# A helical minibinder against a bacterial site-specific integrase

Target sequence: MPARSGRRRFGRVRKLPSGRWQARYPGPDGRDRAAPSTFATKTDAARFLAAVEVDMGRGVWLDPLRSGVTLREYSQAWLAERTVRGRRLAVRTRETYQHSLDRWVLPTLGSLPLDRITPAAVRRWHAETSAATGPTATRQAYALLHAVLATAVADDALPRNPCRITGAGQARSDERPLLDLDQVQHLSANMPENLRGFVELAFWAHLRLGELLALRIGDIDMDDGTVTVQRQVVETNAGPVESPPKAGSQRVVHLPPQGVSALAAHLKTRSPALPTARLFVRRDGRALRAHHVHAAWSTSRRAAGLPDVHLHDLRHAGLTLAAQSGATLAEVMRRAGHSSSRAAMIYQHAAEQRDAEVAACLGQLAAGTTPNRTGT

Starting binder: MSPEELRRVKRDYLVSQIRMLGSMLREARASGAPPERIEAIRAQLAKYLRTLRENHGEEMDVEL

Here is the predicted structure of the unmutated complex.
Amino acid sequence: MPARSGRRRFGRVRKLPSGRWQARYPGPDGRDRAAPSTFATKTDAARFLAAVEVDMGRGVWLDPLRSGVTLREYSQAWLAERTVRGRRLAVRTRETYQHSLDRWVLPTLGSLPLDRITPAAVRRWHAETSAATGPTATRQAYALLHAVLATAVADDALPRNPCRITGAGQARSDERPLLDLDQVQHLSANMPENLRGFVELAFWAHLRLGELLALRIGDIDMDDGTVTVQRQVVETNAGPVESPPKAGSQRVVHLPPQGVSALAAHLKTRSPALPTARLFVRRDGRALRAHHVHAAWSTSRRAAGLPDVHLHDLRHAGLTLAAQSGATLAEVMRRAGHSSSRAAMIYQHAAEQRDAEVAACLGQLAAGTTPNRTGT
Amino acid sequence: MSPEELRRVKRDYLVSQIRMLGSMLREARASGAPPERIEAIRAQLAKYLRTLRENHGEEMDVEL
């Protein structure tokens, strides 16, 4: 039977003057493609075309015009042509992406052809980058690499995206594990002695870094167990500047017995000073700056086995614990110095029983019994 | 920290601050500081003297 069947044939073969055979075929876009080499026999050329046809049917065909380029070459074109919601990237955004690629991605992966970037290569790169910089820069570099390679998949330059590390491109979220009391104690114990109370008050009084730096000896009352928050320190190009707190954030915070104990331990070692002197100073009595605290914190979190914990996480954990103890939203906002209920609602979410407790209290009041406030 | 040690730290803090506030009050009066500042120092000193007496059973001879 004649192969009337021109319907069976995929692509075509041609004998070259050299005596070798050329195979050509239509890509999925209808563009003509050539096999990457010529063949010694017609049968070998036909076998190649059969394999290409099977690959296209299975969705694993790679465009030979694109899969051999390096990540450096591809990412340069990607940045120049990238659109979001039909618009080109802003100049500043493109510059930010170029810096992240040049600094973190391209030095190790840039010379690789796209088809040689494997999931194992991405995992090794991620481990090395994580060791070389902080988690935010690593996460951003990974998200960018993922986006570039996702476009390569859409362009048929890769069959699958090799960026398969679960969660590696996600921004820090409210889902980070909450510090527990043992972890706070370990972080505190690994601080220099003059800064243990600093970490403890960040947790028990929920103070911001600038509020802690601004505390004076006269702001605490040991017998009442209170801390008065009435100023903050802001770092500027000209150095630290004391300022009033944000509107609505001036407050008095009562401490639990653990917080009073931590202050007492600090006062045992703090040199006697005027009520107007800073509560927290360097060991030599000189002014404490934010960078001194961050340096000590970096050492402490590494020693405690918690390298990803920020100072701000102490405040979040303390406010969450306050909400779990049965504090109302208004009470959490007052202790936190928040002007916005939305910020405080994060902490209320951790107290999932709170609405049930309110209902129980309403029922007890209606029945004439004394309501109990509880928290967890 | 033991309850006894905690009480001793609270007491020593009060005594130290009473002495310093007493000194600050004398200096503010001698230098002619604004009446509002003098009253703020005197009020805090009076509070701490009261706290020392009521909570720690002690008195200090400091001029208000």

The site on the integrase comprised a loop from Met222 to Gly225, a helical face bearing Pro257, Val260, Ala264 and Leu267, and a second loop including Pro272, Ala273, Leu274 and Pro275. The 64-residue binder lay against it with two helices. Throughout, residues numbered above 200 belong to the target and the rest to the binder.

All structures and binding effects described here were computed, and none was tested by experiment. Each mutant was made from the best design up to that point, called the working design.

## L14F/K47L

Judged against the starting binder, L14F/K47L had a firmer predicted hold, and it became the working design. On the first helix, Leu14 had only grazed the target's Asp223, whereas the larger Phe14 packed against it. On the second, Leu47 gave up the salt bridges from Lys47 to Asp221 and Asp224 and made no lasting contact.

The binder also shifted. Met1 left Ala264 and Ala265 for Pro257, Leu6 settled on Pro257 and Val260, and Glu5 lost its salt bridge to Lys268. Added packing may have outweighed the ion pairs, which often contribute little when exposed to water, but neither mutation could be credited alone.

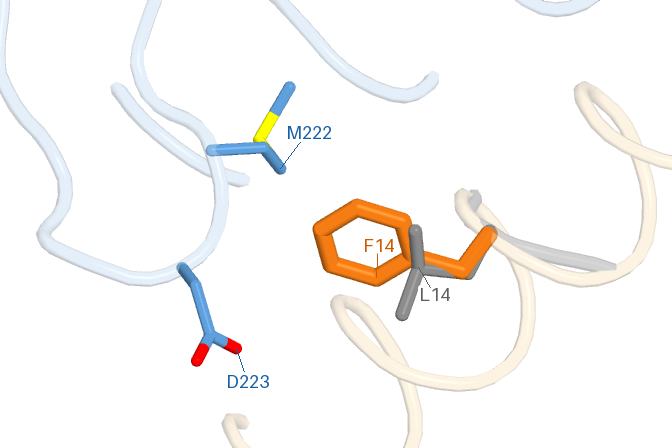
L14F near Met222 and Asp223, with the old binder overlaid on the new pose, the old side chain gray, the new one orange and target residues blue. The close-ups each come from a single predicted structure, whose polar contacts are dashed; the text counts only contacts that most of the models share.

## F14Y/R37Y

F14Y/R37Y and the working design were predicted to bind about the same. Tyr14 packed on Met222 and Asp223 and formed a hydrogen bond to the Asp223 backbone. On the second helix, Tyr37 packed on Leu274, which Arg37 had scarcely reached. These extra contacts brought no evident benefit, and neither mutation was kept.

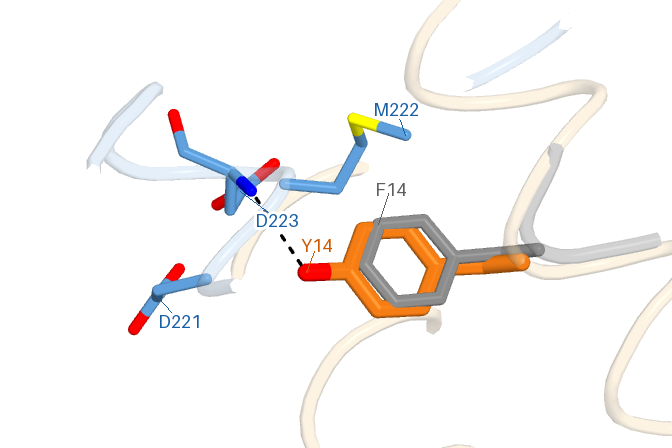
F14Y beside target residues Asp221, Met222 and Asp223.

## H56R

H56R led to a predicted loss of affinity and was set aside. His56, on the second helix, had formed a hydrogen bond to Asp223. Arg56 found no stable partner, and Lys10 also stopped packing on Asp223. Although arginine complements aspartate in charge, its long, flexible side chain was perhaps poorly placed to use that attraction.

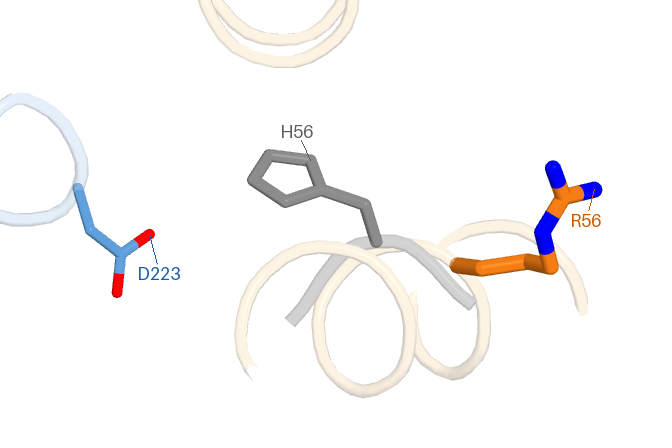
H56R and the target's Asp223.

## L6P/R37I

For L6P/R37I, the computed strength of binding shrank sharply, and the mutant was discarded. No reliable bound arrangement emerged. Leu6 had covered Pro257 and Val260, while Arg37 had been marginal to the interface. Proline lacks a backbone NH and could have distorted the first helix, making it the likelier cause, though Ile37 was not tested separately.

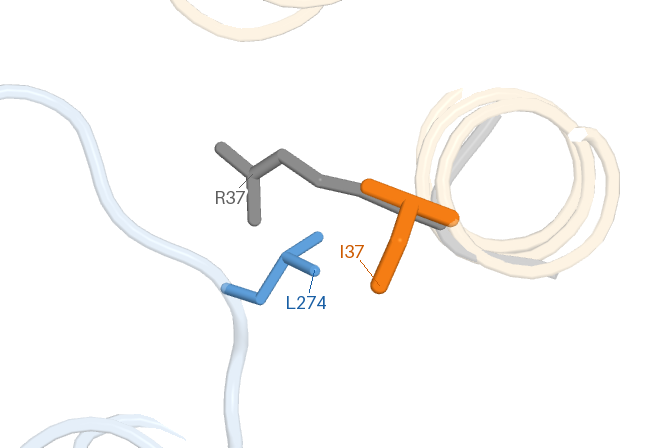
R37I near the target's Leu274, overlaid on the earlier design's pose.

## Y13F/H56Y

Y13F/H56Y was predicted to be the stronger binder, and it replaced the working design. On the first helix, Phe13 kept the packing of Tyr13 on Met222 and Leu267 and added Ala264. Tyr56 preserved a hydrogen bond to Asp223 and packed against that residue too. Removing a hydroxyl from nonpolar surroundings could have helped, as could the broader ring at position 56, but their shares were unresolved.

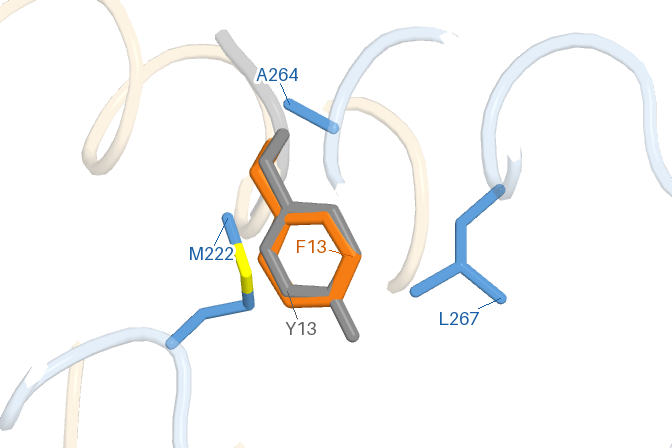
Y13F among target residues Met222, Ala264 and Leu267.

## F13H

Versus the working design, F13H bound better in the model and was carried forward. His13 still packed on Met222 and Leu267 but lost the contact with Ala264, so the contacts did not explain the gain. A smaller, more polar ring may simply have suited this position next to the target's backbone.

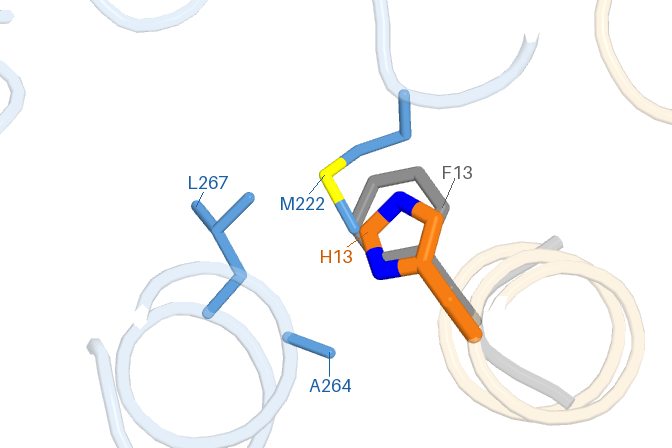
F13H with target residues Met222, Ala264 and Leu267.

## F14N/Y56N

With F14N/Y56N, the predicted hold on the target was looser, and the working design stayed. Phe14 had packed on Met222 and Asp223, and Tyr56 had both packed on Asp223 and hydrogen-bonded to it. Neither asparagine maintained a contact. Lys10 and Thr51 also ceased to pack on Asp223, and Met24 on Leu274. The short amides probably could not replace the surface that the two rings had presented to the loop.

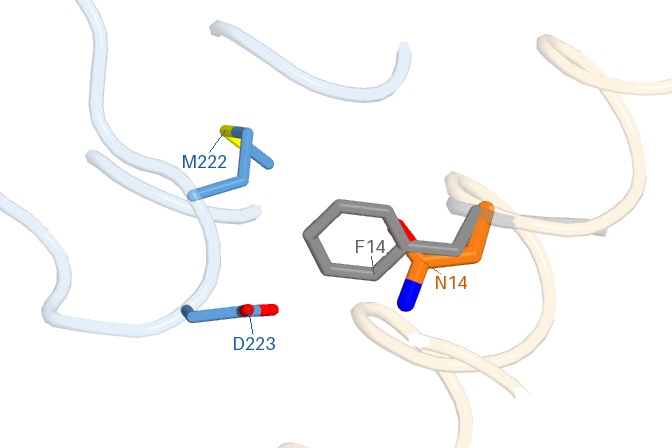
F14N opposite the target's Met222 and Asp223.

## H13R

H13R was predicted to bind far more weakly than the working design and was dropped. His13 had rested against Met222 and Leu267, but with arginine the binder could not be placed with confidence. A long, charged side chain was presumably hard to accommodate between these hydrophobic residues.

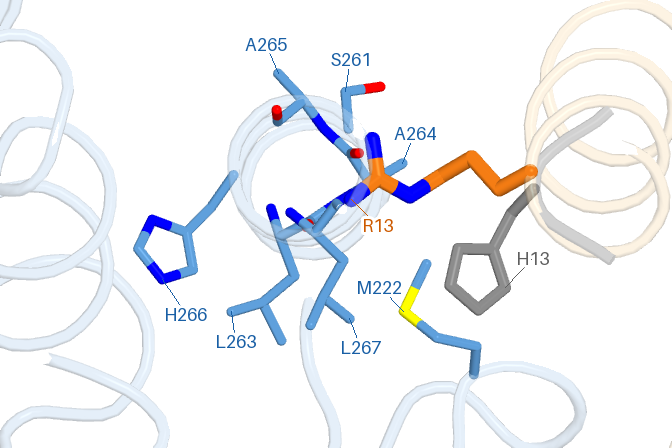
H13R near target residues Met222, Ala264 and Leu267, overlaid on the earlier design's pose.

## F14D/M24A

F14D/M24A brought a large predicted loss of affinity, with no dependable model of the complex, and was not retained. Asp14 replaced a packing ring with a negative charge near the target's Asp223. Further along the first helix, Ala24 removed most of the methionine side chain that had covered Pro272, Ala273 and Leu274. Charge repulsion, lost packing or both could have been responsible.

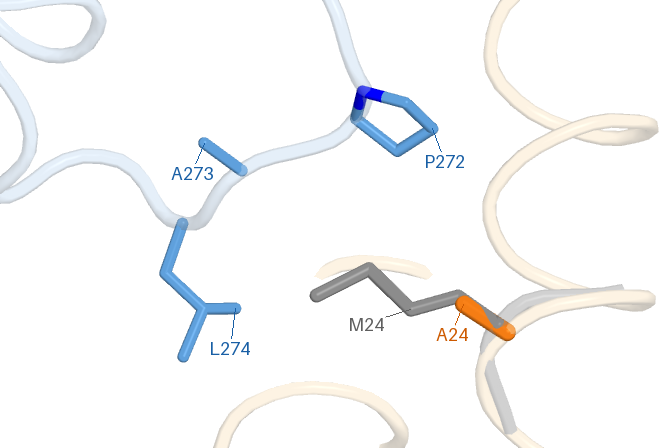
M24A beside target residues Pro272, Ala273 and Leu274, overlaid on the earlier design's pose.

## H13F/A40Y

For H13F/A40Y, modeled binding strength fell steeply, and the working design was unchanged. Phe13 packed on Met222 and Leu267 as histidine had. On the second helix, Tyr40 kept the Ala40 contact with Leu274 and reached Pro275. However, Gln17 lost its hydrogen bond to the Leu267 backbone, and Met24 left Pro272 and Ala273. Restoring Phe13 undid an earlier gain, and the bulky Tyr40 may have compounded this by crowding the second loop.

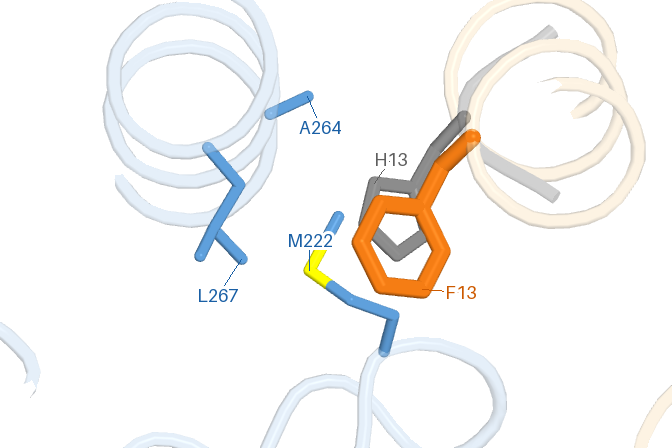
H13F alongside target residues Met222, Ala264 and Leu267.

## H13Y/F14N

H13Y/F14N was much the weaker binder by prediction and was passed over. Tyr13 retained the packing on Met222 and Leu267, while Asn14 exchanged the packing of Phe14 for a hydrogen bond to Asp223. Gln17 lost its bond to Leu267, Ala40 left Leu274, and Thr51 left Asp223. The same Gln17 bond had disappeared in H13F/A40Y, hinting that a larger ring at position 13 disturbed it, although both mutants carried a second change.

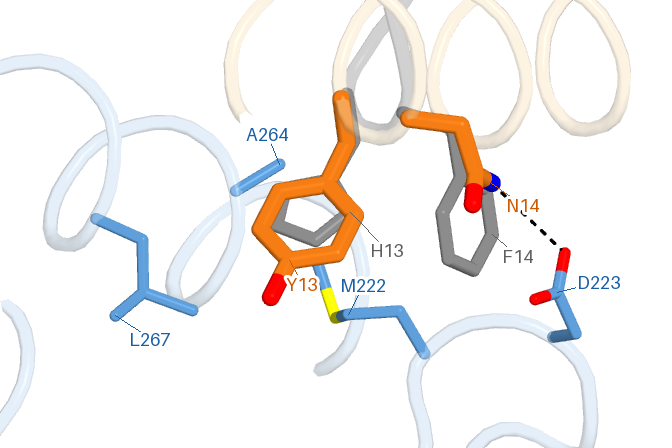
H13Y/F14N with target residues Met222, Asp223, Ala264 and Leu267.

## K10R/Y56N

K10R/Y56N was expected to bind far worse than the working design and was abandoned. Its position on the target was uncertain. Lys10, on the first helix, had packed on Asp223 and Val260 and donated a hydrogen bond to the Asp223 backbone. Arginine preserved the charge but altered the shape, while Asn56 removed the tyrosine ring. Disturbing two partners of Asp223 together may have released that loop.

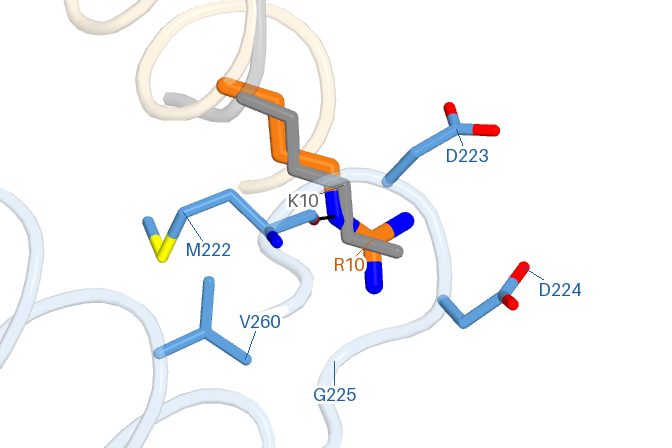
K10R near the target's Met222–Gly225 loop and Val260.

## K10H/M24E

The predicted hold of K10H/M24E was far looser, with no credible binding orientation, and it too was left behind. His10 probably lacked the reach with which lysine had spanned Asp223 and Val260. Glu24 put a charge where methionine had met the nonpolar Pro272, Ala273 and Leu274. Either change could have accounted for the decline.

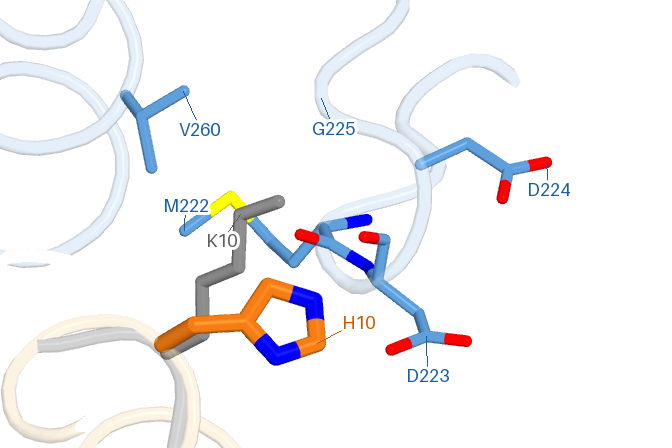
K10H by the target's Met222–Gly225 loop and Val260, overlaid on the earlier design's pose.

## F14M/Q44N

F14M/Q44N was predicted to bind much more weakly and was not adopted. Again, the bound geometry was unresolved. Met14 remained hydrophobic but lacked the rigid, flat face that Phe14 had laid on Met222 and Asp223. On the second helix, Asn44 was one methylene shorter than Gln44 and may have fallen short of Pro275. The two effects could not be separated.

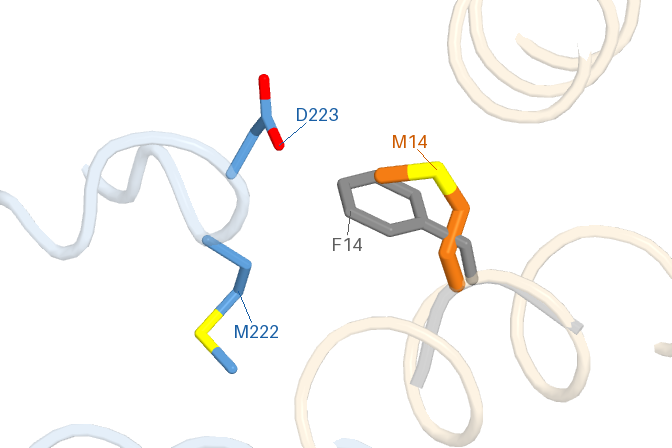
F14M near the target's Met222 and Asp223, overlaid on the earlier design's pose.

## The resulting design and the target's preferences

The best design was the F13H mutant, which carried Y13H/L14F/K47L/H56Y relative to the start. Its interface was modeled with confidence, and its predicted binding was far better than that of the starting binder.

Final binder: MSPEELRRVKRDHFVSQIRMLGSMLREARASGAPPERIEAIRAQLALYLRTLRENYGEEMDVEL

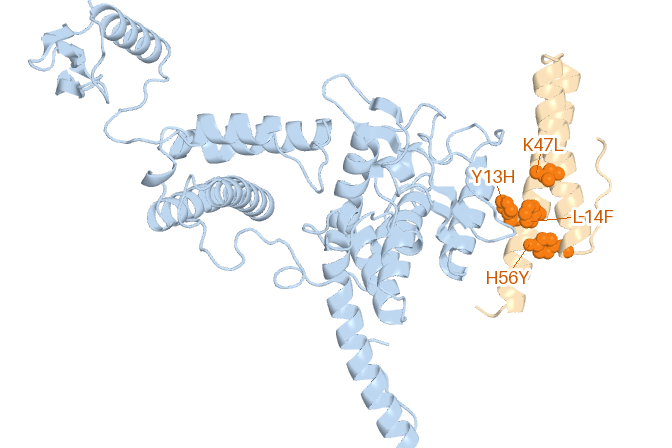
The final complex, with the target pale blue, the binder pale orange and side chains that differ from the start shown as orange spheres.

The predictions favored surrounding the target's Asp223 with packing and hydrogen bonds, supplied by Lys10, an aromatic ring at position 14, Thr51, Asn55 and Tyr56. The original salt bridges proved dispensable in the models. Against Met222 and Leu267, the compact ring of His13 was preferred, with Gln17 bonding to the Leu267 backbone nearby.

Largely nonpolar packing flanked this center. Met1 and Leu6 covered the patch formed by Pro257 and Val260, while Met20, Met24, Ala40, Ile41 and Gln44 lined the loop from Pro272 to Pro275.

The clearest things to avoid were arginine at position 13 or 56, each unfavorable on its own. Paired mutations also argued, less conclusively, against proline at position 6, replacing Lys10, nonaromatic residues at 14, alanine or glutamate at 24, a bulky ring at 40, and shortening Gln44 or Tyr56.